# Reading a minibinder interface on a sulfur relay protein

The target was a TusE/DsrC/DsvC family sulfur relay protein from Gammaproteobacteria: MPDITKQIRNPETSSPETLDQQHDMAGWNRETGERVAAEEGVTMTDAHWEVVDFLRRHYLEHGPASSGRELAKALDEAFSGHGGSRYLHQLFIKGPVAQGSRIGGLPVPPYTEDESFGSAM

The starting design was a 68-residue minibinder: SLSALELSESEFSFFRLARRILIEAHREGIDLEEVARELIRRYREMMGPKYIDYFARFLDRIIRKLRQ

Backbone model:
């Protein structure tokens, strides 16, 4: 095995200088998520946590999303059985991608908040 | 229940590192199953057995995507 064993043994030194620095939210857990939600006027329920959990899993599997549209499509598909975008915006009135990402300690993708309209995905 | 929300910061970071390692290994033509086996061994050593099956399934999903 080339350098793979070294990377596994020393996981923090395997990350380039700030691989996730722009994404690193110091010490995320549910308590910090609930604090962010409260600041944005969201009372978290199991349904809200399902959405946040999906976003965190998506980040683990795909890395940072290249656009808010990418995440919006993924969410709409994953929650289509609940009503898709309509359902998601009922949970997160200011936008499921923007609010779900912030509550989940994840970076908000580019083009999630359209400056022209003042609304968010 | 098993959820990304229940991962500690260290566990979450290791999942992200493991994904990068598999991507690099795939690009270099290294045996992905062998790499996954090493990642699972190290995860269990560092984090314990609680999420080992979840981690293994995560690695399997990454490998399947790389092979498409």

The binder's opening loop lay against the target's Trp28 and a helix carrying Trp49, Val52, Asp53, Arg56 and Arg57. Binder helices 1 and 3 met target residues Tyr59 to His62, while helices 1 and 2 reached Ile4 and Ile8 near the target's N-terminus.

All structures and binding outcomes here were predicted from modeled complexes, not measured. Each mutant was built on the best design so far and compared with it, and its swaps, always in the binder, were kept only if it came out ahead.

## The opening loop and the helix faces

When it came to Glu9Pro and Phe58Leu, predicted binding got better. Glu9, at the start of helix 1, had hydrogen-bonded to the backbone of target Gly27, whereas proline rested against target Ala26. Proline often suits a helix's first turn and may have steadied it. In helix 3, Leu58 kept the phenylalanine's contacts with target Leu60 and Glu61 using less bulk. Both swaps were carried forward, though their separate effects were unknown.

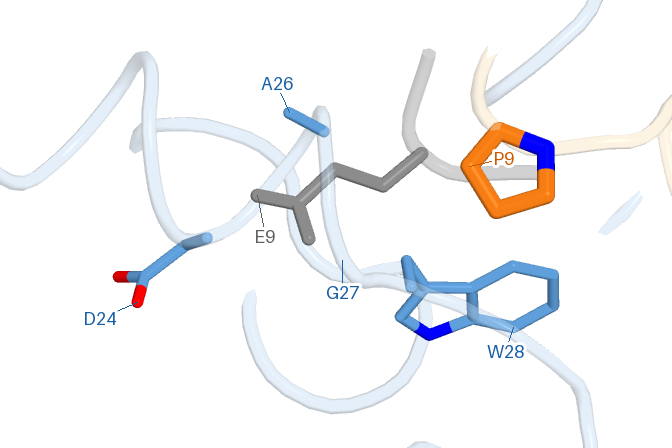
Glu9Pro is shown near target Ala26 and Gly27, with the old side chain gray, the new one orange and target residues blue. Each close-up shows one of several predicted models, with close polar atoms joined by dashes; only those that persist from model to model count as bonds in the text.

Given Leu5Tyr and Arg16Met, the binder was predicted to bind far less readily. Leu5 had nestled among target Trp28, Arg30, Trp49, Val52 and Asp53, but tyrosine only grazed Asp53 and Arg57, suggesting that its ring did not fit this largely hydrophobic pocket. Met16 stayed against target Tyr59 but lacked the arginine's hydrogen bond to target Ser15 and salt bridge to Glu17.

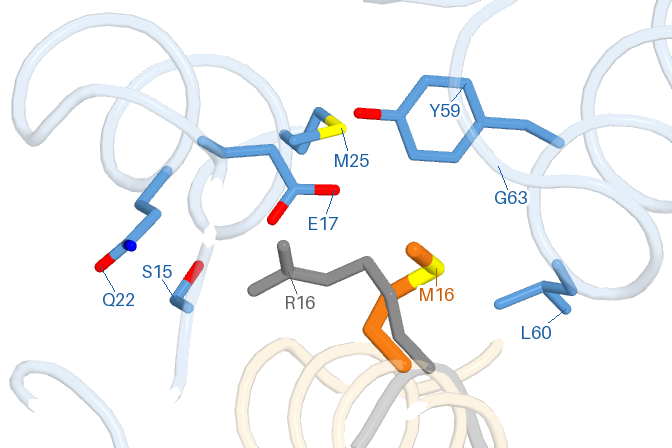
Arg16Met is shown with target Ser15, Glu17, Met25 and Tyr59.

With Phe15Ala, Leu17Arg and Ile21Thr in place, computed binding rose. Along helix 1, Ala15 still reached target Leu60, while Arg17 merely brushed target Ile8, giving up the leucine's contacts with Gln7 and Pro11. Thr21 remained against target Ile4 and Gln7 and added a hydrogen bond to Gln7, plausibly a good match for that polar amide. No swap could be credited alone, and all three joined the best design so far.

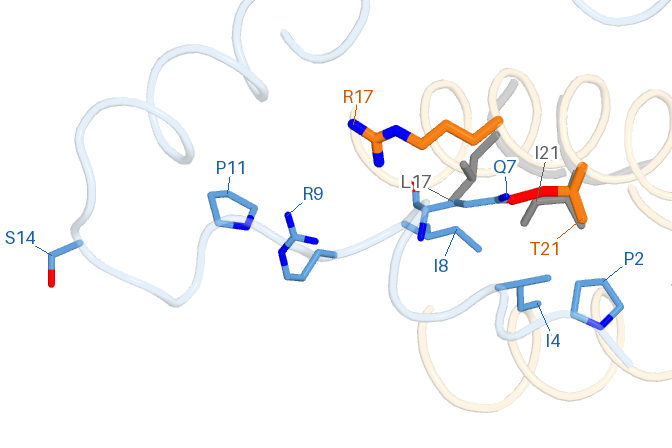
Leu17Arg and Ile21Thr are shown with target Ile4, Gln7, Ile8 and Pro11.

The binder bearing Leu2Pro, Arg16Ala and Arg17Ala was expected to stick about as well as the best design so far. Pro2 lost the leucine's contacts with target Glu50 and Asp53. Ala16 only skimmed target Tyr59 and Leu60, where arginine had leaned on Met25 and Tyr59, and Ala17 lost a faint touch on target Ile8. These side chains apparently contributed little.

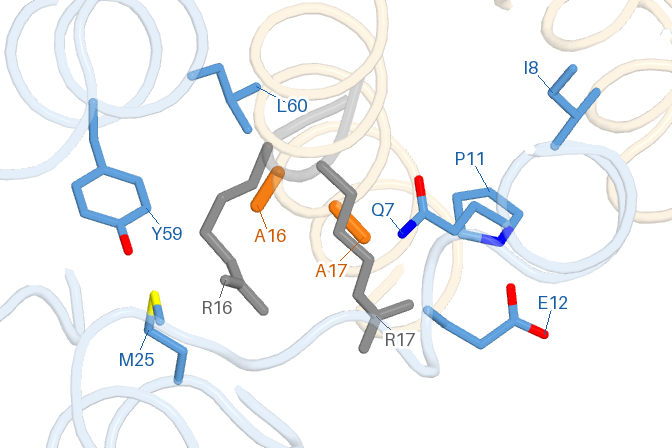
Arg16Ala and Arg17Ala are shown with target Ile8, Met25, Tyr59 and Leu60.

For the binder carrying Glu38Phe and Leu58Val, predicted association was disfavored. Phe38 in helix 2 reached target Ile8 and Arg9, where glutamate had made no lasting contact. The shorter Val58 kept target Leu60 but lost Glu61, and the binder shifted on the target. Either the added bulk or the shortened reach could have been responsible.

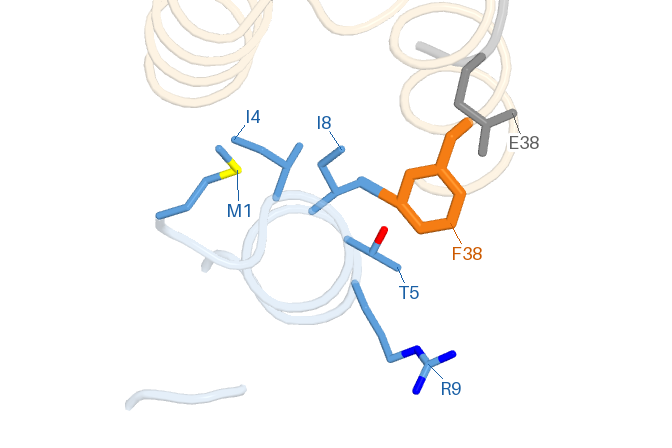
Glu38Phe is shown near target Ile8 and Arg9.

The mutant with Ser3Pro and Ala4Pro was predicted to bind less avidly. Position 3 traded a glancing contact with target Asp53 for one with Arg30. Ala4 had made backbone hydrogen bonds to target Asp53 and Arg56, and both vanished as Pro4 settled against Arg30, Trp49 and Asp53. Binder Leu5 also lost target Arg30 and Trp49. Proline has no backbone NH and restricts the chain, so the pair probably disturbed the loop's fit.

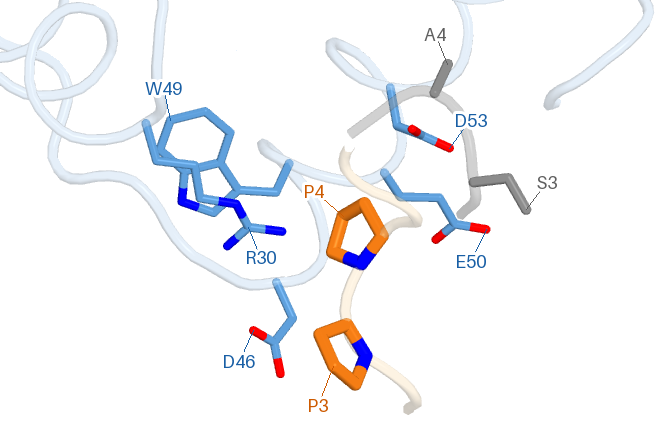
Ala4Pro and Ser3Pro are shown near target Arg30, Trp49 and Asp53, with the old binder laid onto the new pose.

## Around target residues 59 to 62 and Gln7

As for Ile62His and Lys65Gln, modeled binding got worse. The binder's new histidine kept the isoleucine's contact with target Glu61 and added a hydrogen bond to the backbone of target Leu60. Gln65, however, hardly reached target His62, to which lysine had hydrogen-bonded. Binder Arg19 also lost its bond to the backbone of target Glu61. The new bond evidently did not make up for the other changes.

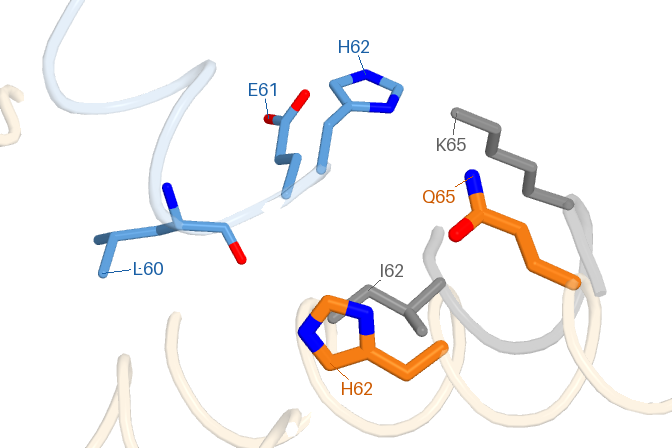
Ile62His and Lys65Gln are shown with target Leu60, Glu61 and His62.

Fitted with Thr21Gln and Arg42Lys, the binder was expected to bind about as before. Gln21 gave up the threonine's contacts with target Ile4 and Gln7, hydrogen bond included, and neither residue at 42 engaged the target. Binder Ser13 gained a hydrogen bond to target Asp24, which may have compensated, but the bond to Gln7 did not appear essential.

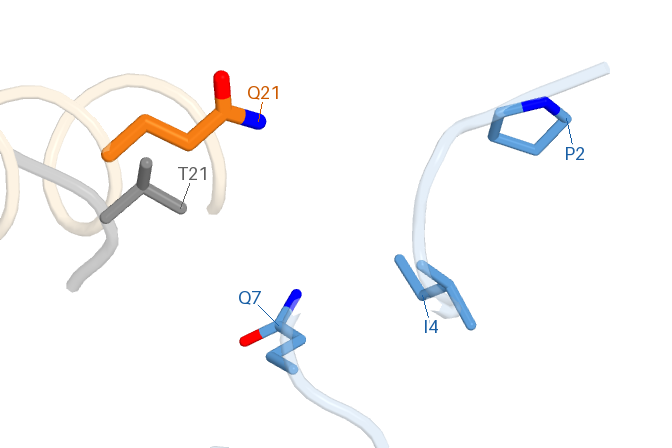
Thr21Gln is shown with target Pro2, Ile4 and Gln7.

With Phe12His, Ala15Glu and Arg42Lys in place, predicted binding fell steeply. Phe12 had covered target Arg56, Tyr59 and Leu60, with Ala15 also against Leu60. The mutant could not be placed reliably, so its contacts were unknown. Lys42 had already been tolerated, which suggested that the trouble lay in bringing a polar ring, a negative charge or both to this greasy patch.

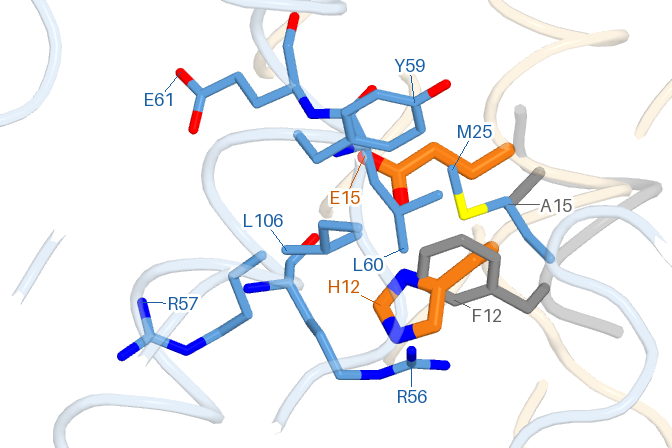
Phe12His and Ala15Glu are shown near target Arg56, Tyr59 and Leu60, with the mutant laid onto the earlier design's pose.

The binder bearing Phe12Met, Arg17Lys and Arg19Ile was computed to stick far worse than the best design so far. Again no trustworthy arrangement emerged. Methionine lacks Phe12's flat ring, and isoleucine cannot reproduce Arg19's side-chain hydrogen bonds to the backbone of target Glu61 and His62. Either loss seemed a likelier cause than the mild change at 17, which had only brushed target Ile8.

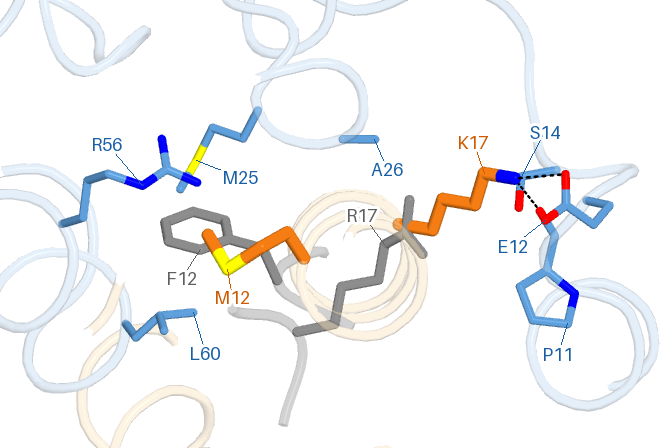
Phe12Met and Arg17Lys are shown with target Pro11, Arg56 and Leu60.

For the mutant carrying Arg16Asn, Glu38Pro and Lys65Met, modeled association was about on par with the best design so far. Asn16 kept target Tyr59 and exchanged Met25 for a hydrogen bond to Asp24, while position 38 stayed out of contact. Met65 lay against target Glu61 and His62 without lysine's hydrogen bond. The binder shifted, and its Arg19 traded its backbone partners for target Tyr59 and a salt bridge to Asp20, perhaps balancing the losses.

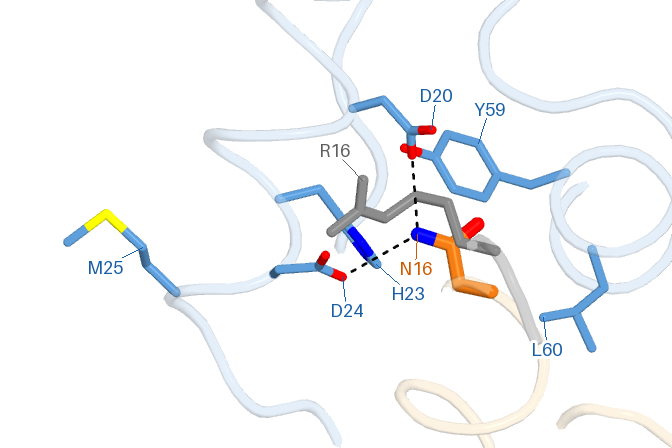
Arg16Asn is shown with target Asp24, Met25 and Tyr59.

The binder with Arg16Asn and Leu58Phe was expected to bind less avidly. Asn16 now touched only target Tyr59, and Phe58 kept target Leu60 but lost Glu61. Binder Leu5 also lost its backbone bond to target Asp53, and binder Ala15 left Leu60. Since Asn16 had just been tolerated in other company, the bulkier residue at 58 was the likelier cause.

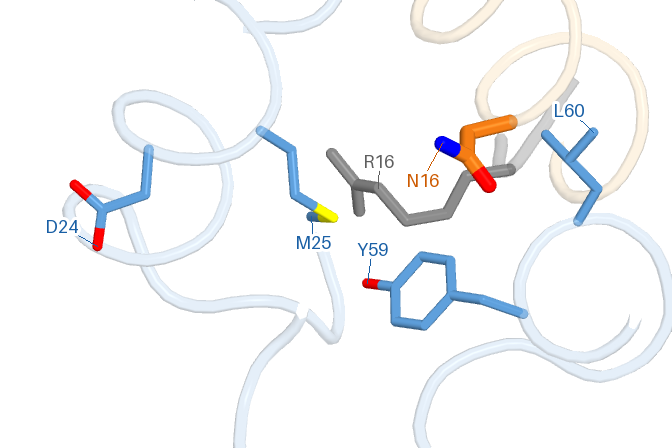
Arg16Asn is shown among target Asp24, Met25, Tyr59 and Leu60.

## The loops and the rim of the site

When it came to Leu2Lys and Arg61Tyr, predicted binding stayed about where it was. Lys2 kept the contacts with target Glu50 and Asp53 and hydrogen-bonded to the backbone of Asp46. Tyr61 stayed against target Glu61 and added a hydrogen bond to His62, while binder Ile62 lost Glu61. The extra bonds brought no net gain, possibly because water competes for such partners.

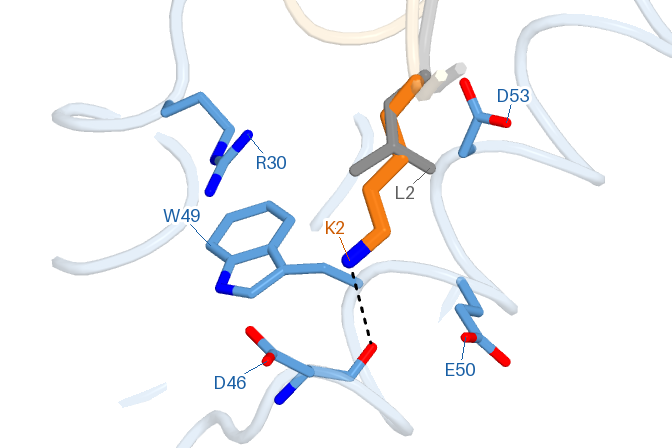
Leu2Lys is shown with target Asp46, Glu50 and Asp53.

Given Leu5Glu, Pro9Val and Glu34Leu, the binder was predicted to bind much less readily. No dependable complex was obtained. Glu34 had been out of contact, and Pro9 had rested on target Ala26 and Gly27. Glu5 would bring a charge into the pocket lined by target Trp28, Trp49 and Val52, close to the like-charged Asp53, making it the most plausible cause.

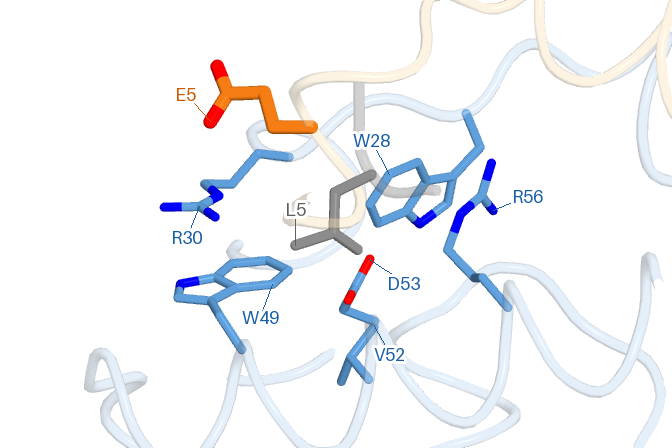
Leu5Glu is shown with target Trp28, Trp49, Val52 and Asp53.

With Leu2Pro, Ile30Arg and Glu33Asp in place, computed binding stayed roughly level. Pro2 exchanged contacts with target Glu50 and Asp53 for a backbone hydrogen bond to Arg57. The binder's new Arg30 reached target Pro2, which isoleucine had not, and position 33 remained clear of the target. Position 2 again looked permissive.

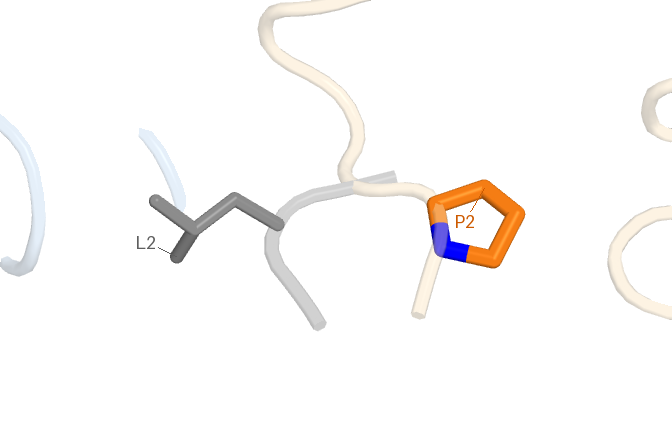
Leu2Pro is shown with the old binder laid onto the new pose and no target residue close enough to draw.

The binder bearing Arg16Met and Arg17Lys was predicted to stick about as well as the best design so far. Met16 kept target Tyr59 and replaced Met25 with Asp20, Asp24 and Leu60. Lys17 swapped a faint touch on target Ile8 for a hydrogen bond to the backbone of Pro11. This tolerance suggested that the earlier steep losses involving these swaps came from their companions: Leu5Tyr in one case, and Phe12Met or Arg19Ile in the other.

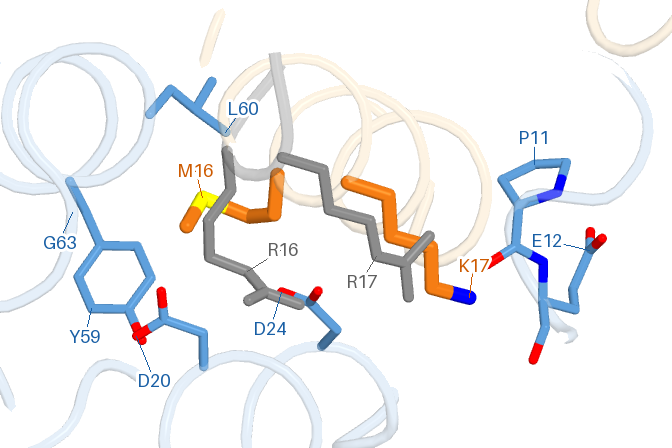
Arg16Met and Arg17Lys are shown with target Pro11, Asp20, Asp24, Tyr59 and Leu60.

## What the target asked of a binder

The best design overall carried Glu9Pro, Phe15Ala, Leu17Arg, Ile21Thr and Phe58Leu. It had a confidently modeled interface and better predicted binding than the start: SLSALELSPSEFSFARRARRTLIEAHREGIDLEEVARELIRRYREMMGPKYIDYFARLLDRIIRKLRQ

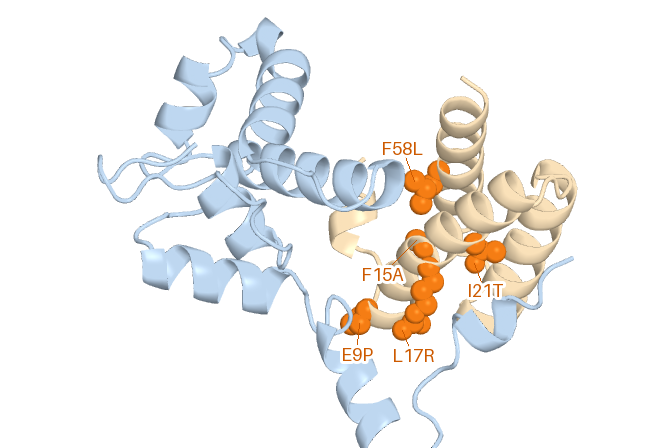
The final complex is shown with the target pale blue, the binder pale orange and side chains that differ from the start as orange spheres.

Although swaps were never tested singly, the predictions favored two hydrophobic anchors on the binder: leucine at 5, in the target pocket formed by Trp28, Trp49 and Val52, and phenylalanine at 12, across target Arg56, Tyr59 and Leu60. They also favored a binder backbone at 4 and 5 free to hydrogen-bond to target Asp53.

Around target Leu60 to His62, the preferred set was a small Ala15, a medium-sized Leu58, a nonpolar Ile62 and a hydrogen-bonding Arg19. Pro9 accompanied a gain, while binder positions 2, 16, 17, 21, 42 and 61 accepted alternatives with little predicted change.

The changes to avoid, on this evidence, were tyrosine or charge at 5, paired prolines at 3 and 4, loss of the phenyl ring at 12, acid at 15, and valine or phenylalanine at 58.